Mutations in a minibinder against an Ancylostoma transthyretin-like protein

The starting design was a 67-residue helical minibinder, modelled against a transthyretin-like family protein from Ancylostoma (the sequence may represent one domain of it). All structures were computed, and every outcome came from comparing predicted complexes, with nothing measured.

Target sequence: MRVLIFLLYMSSYYGVLGLLNLKQSAGVEGKLHCNGQPAKGVEVQLLEKEPFFDALMAKGRTDTNGFFKLGGSANEMTIIEPELVIHHKCNYKNPPKEKGTGLICFKKYIIQVPSRYIYRADRVYSYFDIGVLELSKLNGEKTFCKWRDLRPWDIRL

Starting binder: MSEKLKLTKEERNGLIKELLMPVAKSGKSLAYVQKYVNKIIKIKKIKDDEEFVKKLKKLREKFLKEQ

Folding the sequences together gives this model.
Amino acid sequence: MRVLIFLLYMSSYYGVLGLLNLKQSAGVEGKLHCNGQPAKGVEVQLLEKEPFFDALMAKGRTDTNGFFKLGGSANEMTIIEPELVIHHKCNYKNPPKEKGTGLICFKKYIIQVPSRYIYRADRVYSYFDIGVLELSKLNGEKTFCKWRDLRPWDIRL
Amino acid sequence: MSEKLKLTKEERNGLIKELLMPVAKSGKSLAYVQKYVNKIIKIKKIKDDEEFVKKLKKLREKFLKEQ
């Protein structure tokens, strides 16, 4: 009886949460440069940090002018804390650890999205513009590695 | 003489996650998943980064062939 009542209470609680609009949206835009030149093909992701795994809100690559524009949504009760994650190879094209290992490695840089650019809606009203970011001048970047996909359409550089 | 491969702890953990996540999401039985988790735990204990990468790559290739 007591366990069943607790389970019914928890079920009703989650039912009420399902009726609430938990959708939150954010967007980020800007230009990436490497050594003063537009950095094309740089992978950018908009992530919401989760206890067990990150929720991908949006993903893209910079264009020939180094421009990107990402917008996406997540469902959370509390205000989301989205991060722009930049995976790049500026001055890092062929690190020795890639040689003969099947790995592809990147520098990773993270920018927090200010809370004023987070909307409790299914659309982005204003994009957080980071301006022009020079990748060669970033400090304290971490590196990470992925398995190089050997299929031709998955090779990205 | 080539330099020995060196990975940071974060790089090693990231590579493990890249196999562990698809295995967990494979839709296979619990026994199937546990088998891979056990092998990943053994590989994680390998201190030499070259041997670590070789063994993890081989295990990943086996997993991908089974999909």

Helix 1 of the binder lay along target residues K142 to W147. Binder E10 formed a salt bridge with target K142, while E11 formed one with target K97 and hydrogen-bonded to target T143. L15 rested on target L103, C145, K146 and W147, E18 hydrogen-bonded to the backbone of W147, and M21 touched target F53. From helix 3, binder V53, L56, K57 and R60 gathered around target W147, and L5, in the opening loop, met target K97 and T101. Each round mutated the binder and compared the result with the incumbent, the best design up to that point.

The round 1 variant, G14S with K57R, was seemingly a stronger binder when modelled with the target. In helix 1, G14 had made no stable contact, whereas serine touched target F144 and hydrogen-bonded to the backbone of C145. In helix 3, arginine kept the lysine's contact with target W147 and added a hydrogen bond to the backbone of T101. Binder E11 also exchanged its salt bridge with target K97 for a hydrogen bond to Y92. Either new backbone bond could have helped, and both mutations were carried into the new incumbent.

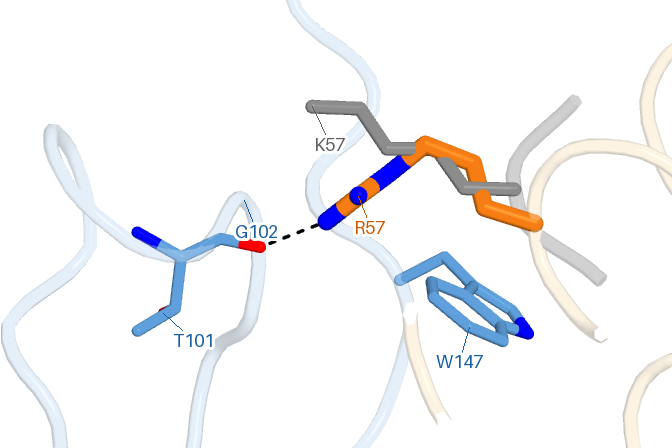
K57R with target T101, G102 and W147, showing the old side chain in gray, the new one in orange and target residues in blue. Each close-up shows one of several predicted models, with close polar atoms joined by dashes; the text goes by what most predictions agree on, which may be fewer bonds.

Round 2 introduced L5R and E11R, and the predicted binding was probably far looser than the incumbent's. L5 had rested on target P96 and T101, and E11 had hydrogen-bonded to target Y92 and T143. The variant could not be placed reliably, so its contacts were unknown. Two added positive charges may have suited this lysine-rich surface poorly.

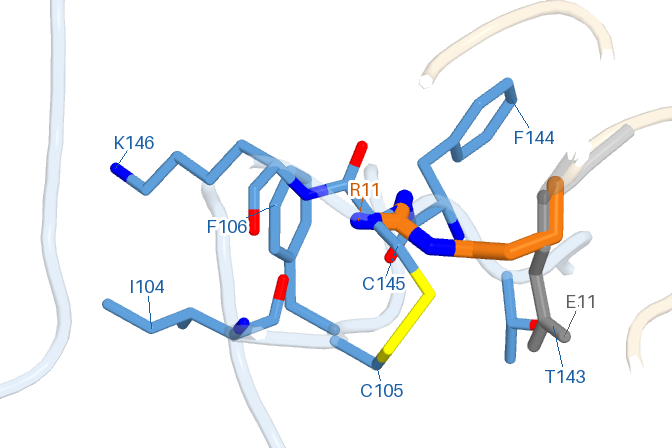
E11R laid onto the earlier design's pose, with target residues including T143, F144 and C145.

In round 3, our model estimated that L5F with R57V greatly diminished binding. Phenylalanine kept the contacts with target P96 and T101 and added K97. Valine still touched target W147 but, lacking a polar side chain, gave up the hydrogen bond to T101. The salt bridges from binder E10 to target K142 and from binder R60 to target D149 also disappeared. The extra aromatic contact apparently did not offset these losses.

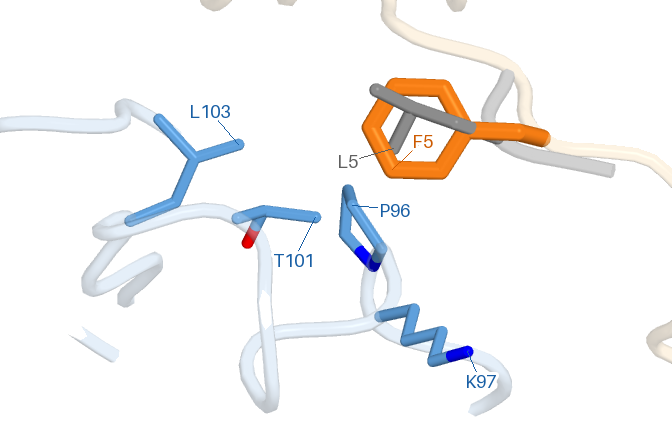
L5F with target P96, K97, T101 and L103.

Round 4 combined E10L and R57Q, giving what appeared in the model to be a weaker binder. Leucine lay against target K142 and F144 but had no charge to pair with the lysine. Glutamine, shorter than arginine, stayed on target W147 without bonding to T101. Each mutation removed a polar interaction, so either could have been responsible.

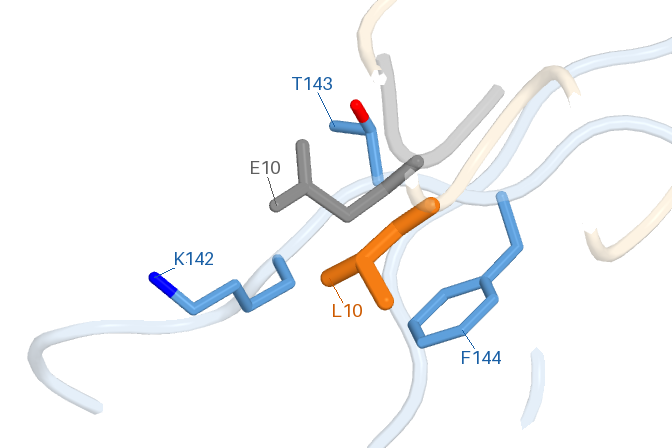
E10L with target K142, T143 and F144.

With E11S and L56I in round 5, predicted binding was probably much looser than the incumbent's. The short serine bonded to the backbone of target C145 in place of the glutamate's hydrogen bonds to Y92 and T143, while isoleucine remained on target W147. The binder shifted, and its E10 left target K142. The glutamate's reach may have helped hold helix 1 in position.

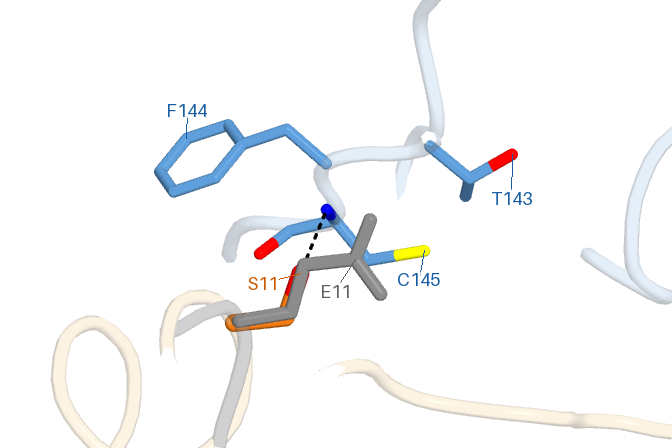
E11S with target T143, F144 and C145, the old binder laid onto the new pose.

For round 6, the model estimated that E18R with R60M sharply reduced binding. R18 left target K146, kept W147 and formed a salt bridge with D154. M60 touched target W147 and W153 but could not pair with D149 as the arginine had. The binder moved, breaking the links from its E10 to target K142 and from its E11 to target Y92. The new salt bridge thus came with losses further along helix 1.

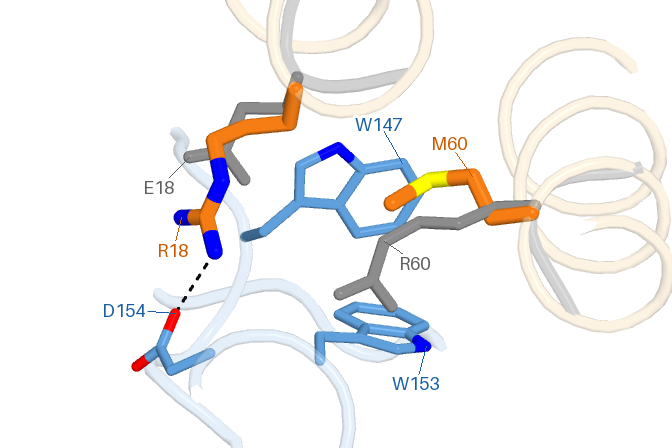
E18R and R60M with target W147, W153 and D154, the old binder laid onto the new pose.

The round 7 variant carried M1F and S14T and seemed, as modelled, to bind more weakly. Neither residue at position 1 made a lasting contact. Threonine still touched target F144, but the hydrogen bond to the C145 backbone was gone, and in the shifted pose binder E10 lost target K142. Threonine's extra methyl group may have fitted poorly so close to the strand.

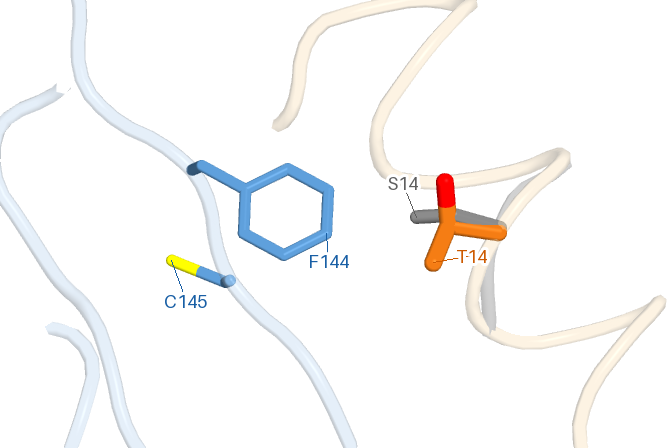
S14T with target F144 and C145, the old binder laid onto the new pose.

Round 8 paired R57K with R60Y, and the computed complex was probably looser than the incumbent's. Both new residues touched target W147 and L150. K57 took over the salt bridge with target D149 from position 60 but made no bond to T101. The binder shifted, and its E10 moved from target K142 to T143. Keeping a positive charge at position 57 was not enough in this pairing.

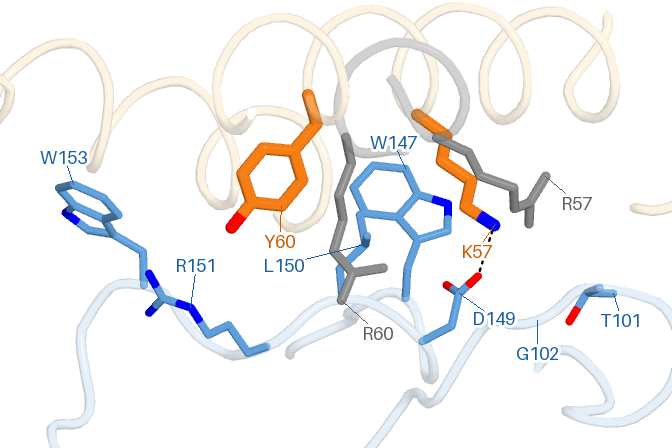
R60Y and R57K with target residues including T101, W147, D149 and L150.

In round 9, our model estimated that E10D with E11D diminished binding. Both mutations kept the negative charge while shortening the side chain by one carbon. D10 had no stable contact, and D11 bonded to the backbone of target C145 instead of to Y92 and T143. Binder S14 lost its own bond to C145, which suggested that the aspartate had displaced it.

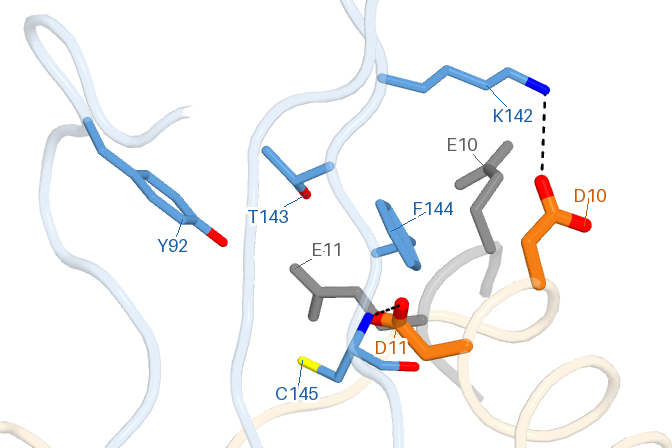
E11D and E10D with target Y92, K142, T143, F144 and C145.

Round 10 tested L5A with E11D, and the modelled variant was apparently a weaker binder. The small alanine kept target P96 but lost T101. D11 again bonded to the backbone of target C145, leaving Y92 and T143. As the binder moved, its E10 parted from target K142 and its S14 from target F144, consistent with a short residue at position 11 drawing the helix out of place.

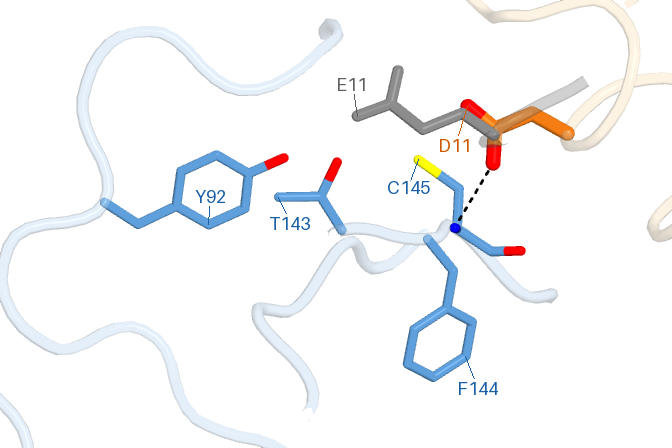
E11D with target Y92, T143, F144 and C145.

With L15Y and R57E in round 11, binding was predicted to be far looser than the incumbent's. Tyrosine kept all the leucine's partners and added a hydrogen bond to the backbone of target L103. E57 stayed on target W147 and bonded to the backbone of G102 instead of T101. Binder V53 lost target W147, and binder R60 lost target D149. The bulkier ring or the charge reversal may have disturbed helix 3.

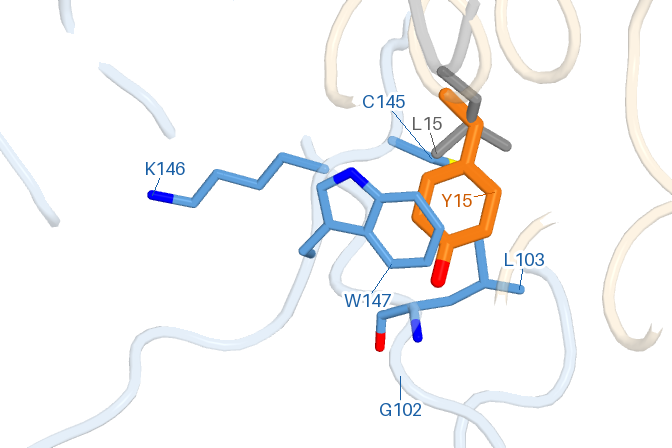
L15Y with target G102, L103, C145, K146 and W147.

For round 12, the model estimated that E11D with R60P reduced binding. D11 retained only a bond to the backbone of target C145. Proline, which tends to distort helices, made no stable contact where arginine had engaged target W147 and D149. The binder shifted, and its E10 again lost target K142.

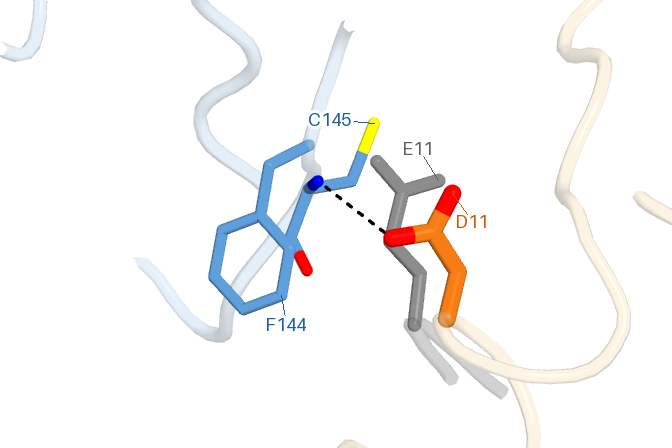
E11D with target F144 and C145, the old binder laid onto the new pose.

The round 13 variant, E18W with R57V, was seemingly a much weaker binder in the model. E18 had lain against target K146 and W147, and R57 had linked target T101 and W147. No dependable pose emerged, so contacts could not explain the result. A bulky tryptophan may have crowded the strand, although R57V had already appeared in a poorly rated variant.

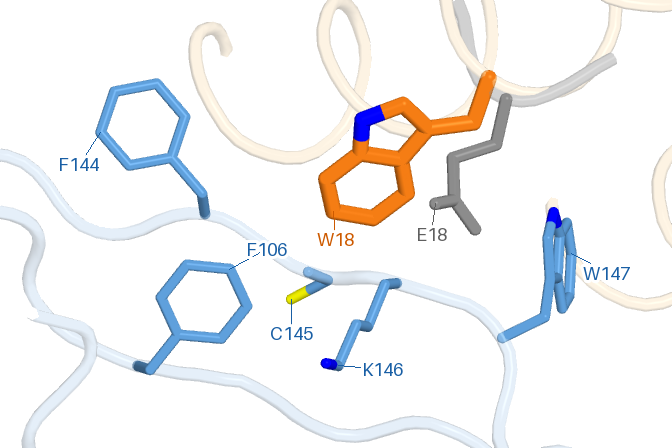
E18W laid onto the earlier design's pose, with target residues including K146 and W147.

Round 14 introduced L5T and R57N, and predicted binding was probably much looser than the incumbent's. Threonine left target P96 and only grazed K97 and T101. Asparagine touched target W147 but made no bond to T101, and binder R60 lost its salt bridge with target D149. Both replacements may have been too short for the original contacts.

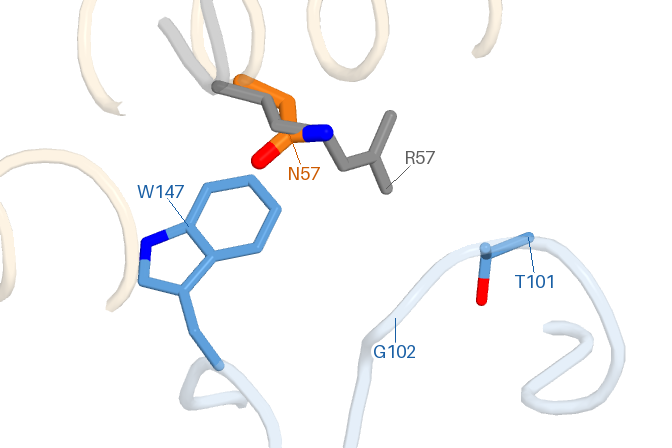
R57N with target T101, G102 and W147.

In round 15, our model estimated that E10D with M21E boosted binding. D10 kept the salt bridge with target K142 and now lay against F144, while E21 touched target F53 as methionine had. E10D had behaved differently in round 9, suggesting that its contacts depended on a glutamate remaining at position 11. The contacts changed little and did not show which mutation produced the gain. Both were carried into the new incumbent.

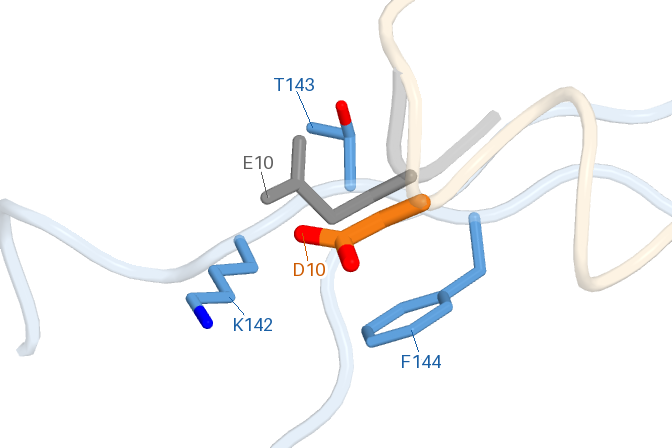
E10D with target K142, T143 and F144.

Round 16 combined T8Y and L15V, and the modelled variant appeared to bind more weakly. In the opening loop, T8 had only brushed target T143, whereas tyrosine hydrogen-bonded to target N94 and the backbone of K93. The smaller valine lost target K146 and the bond between the binder's backbone and target W147. Binder D10 also left target K142 and F144. The new loop bonds apparently did not repay the losses along the strand.

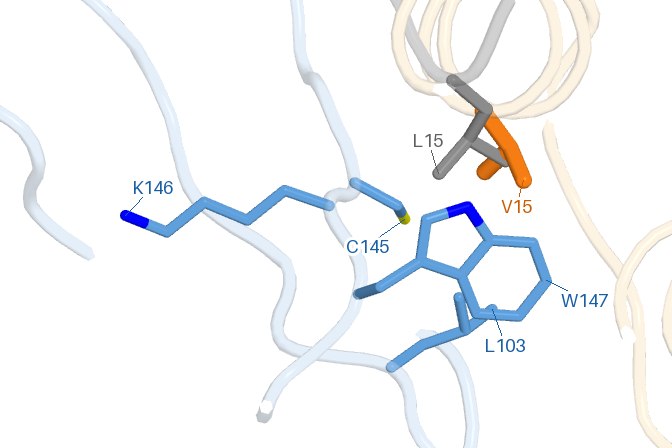
L15V with target L103, C145, K146 and W147.

With K9E and E18N in round 17, predicted binding was probably indistinguishable from the incumbent's. Position 9 in helix 1 had no stable contact with either charge. Asparagine kept target K146 and W147 and added a bond to the W147 backbone, while binder R60 lost target D149. Position 18 therefore seemed not to require a negative charge. Neither mutation was retained.

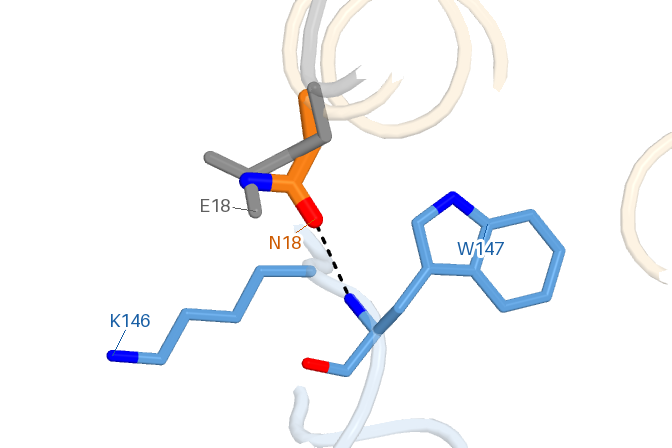
E18N with target K146 and W147.

For round 18, the model estimated that L15R with E21M greatly diminished binding, and it found no reliable placement for the variant. E21M restored a residue that earlier incumbents had tolerated against target F53, so L15R was the likelier cause. A long, charged side chain would be expected to suit the largely nonpolar site around target L103, C145 and W147 poorly.

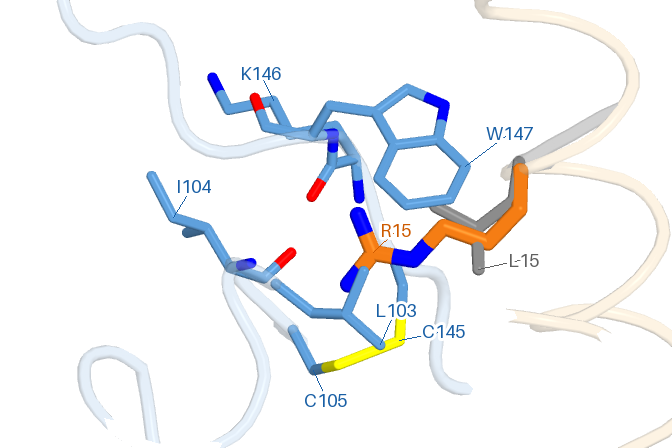
L15R laid onto the earlier design's pose, with target residues including L103, C145, K146 and W147.

The round 19 variant, E21Q with R57I, was seemingly a far weaker binder as modelled. Glutamine stayed on target F53 and isoleucine on target W147, but the hydrogen bond to T101 was lost. Binder D10 left target K142 and F144, and the backbone of binder L15 no longer bonded to target W147. The result resembled earlier replacements of R57, though the lost charge at position 21 may have contributed.

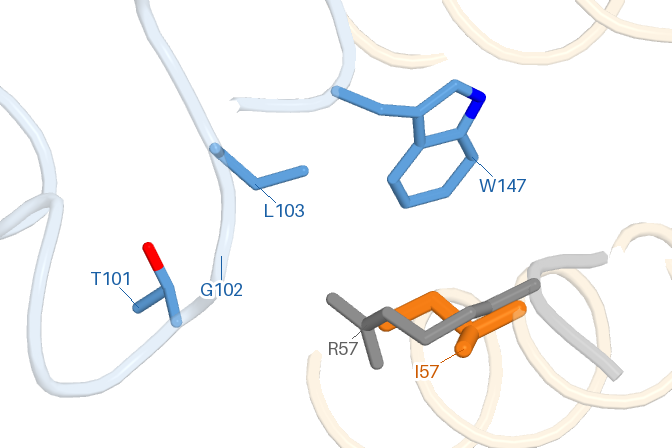
R57I with target T101, G102, L103 and W147.

The best design overall was the incumbent from round 15, carrying E10D, G14S, M21E and K57R. It was predicted to bind better than the starting design, with a confidently modelled interface.

Final binder: MSEKLKLTKDERNSLIKELLEPVAKSGKSLAYVQKYVNKIIKIKKIKDDEEFVKKLRKLREKFLKEQ

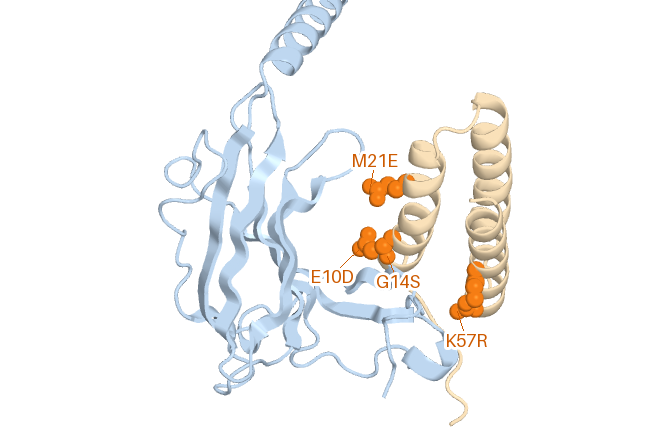
The final complex, with the target in pale blue, the binder in pale orange and side chains that differ from the start as orange spheres.

Because mutations always came in pairs, preferences at single positions remained inferences. The predictions favored a binder whose helix 1 followed the target from K142 to W147. That called for an acid at position 10 to pair with target K142, a glutamate at 11 long enough to reach target Y92 and T143, a small serine at 14 to bond to the backbone of target C145, and a leucine at 15 against target L103 and W147. Position 18 accepted glutamate or asparagine, and the best design placed glutamate at 21 beside target F53 and kept leucine at 5 on target P96.

In helix 3, the predictions favored surrounding target W147 with nonpolar V53 and L56 and with arginines at 57 and 60, which also reached the target's T101 backbone and D149, respectively. Every variant that replaced either arginine was predicted to bind less well. The predictions also argued against shortening E11, enlarging S14, resizing L15, placing arginine at 5, 11, 15 or 18, or placing tryptophan at 18. New contacts elsewhere did not compensate when the binder lost its hold on target K142.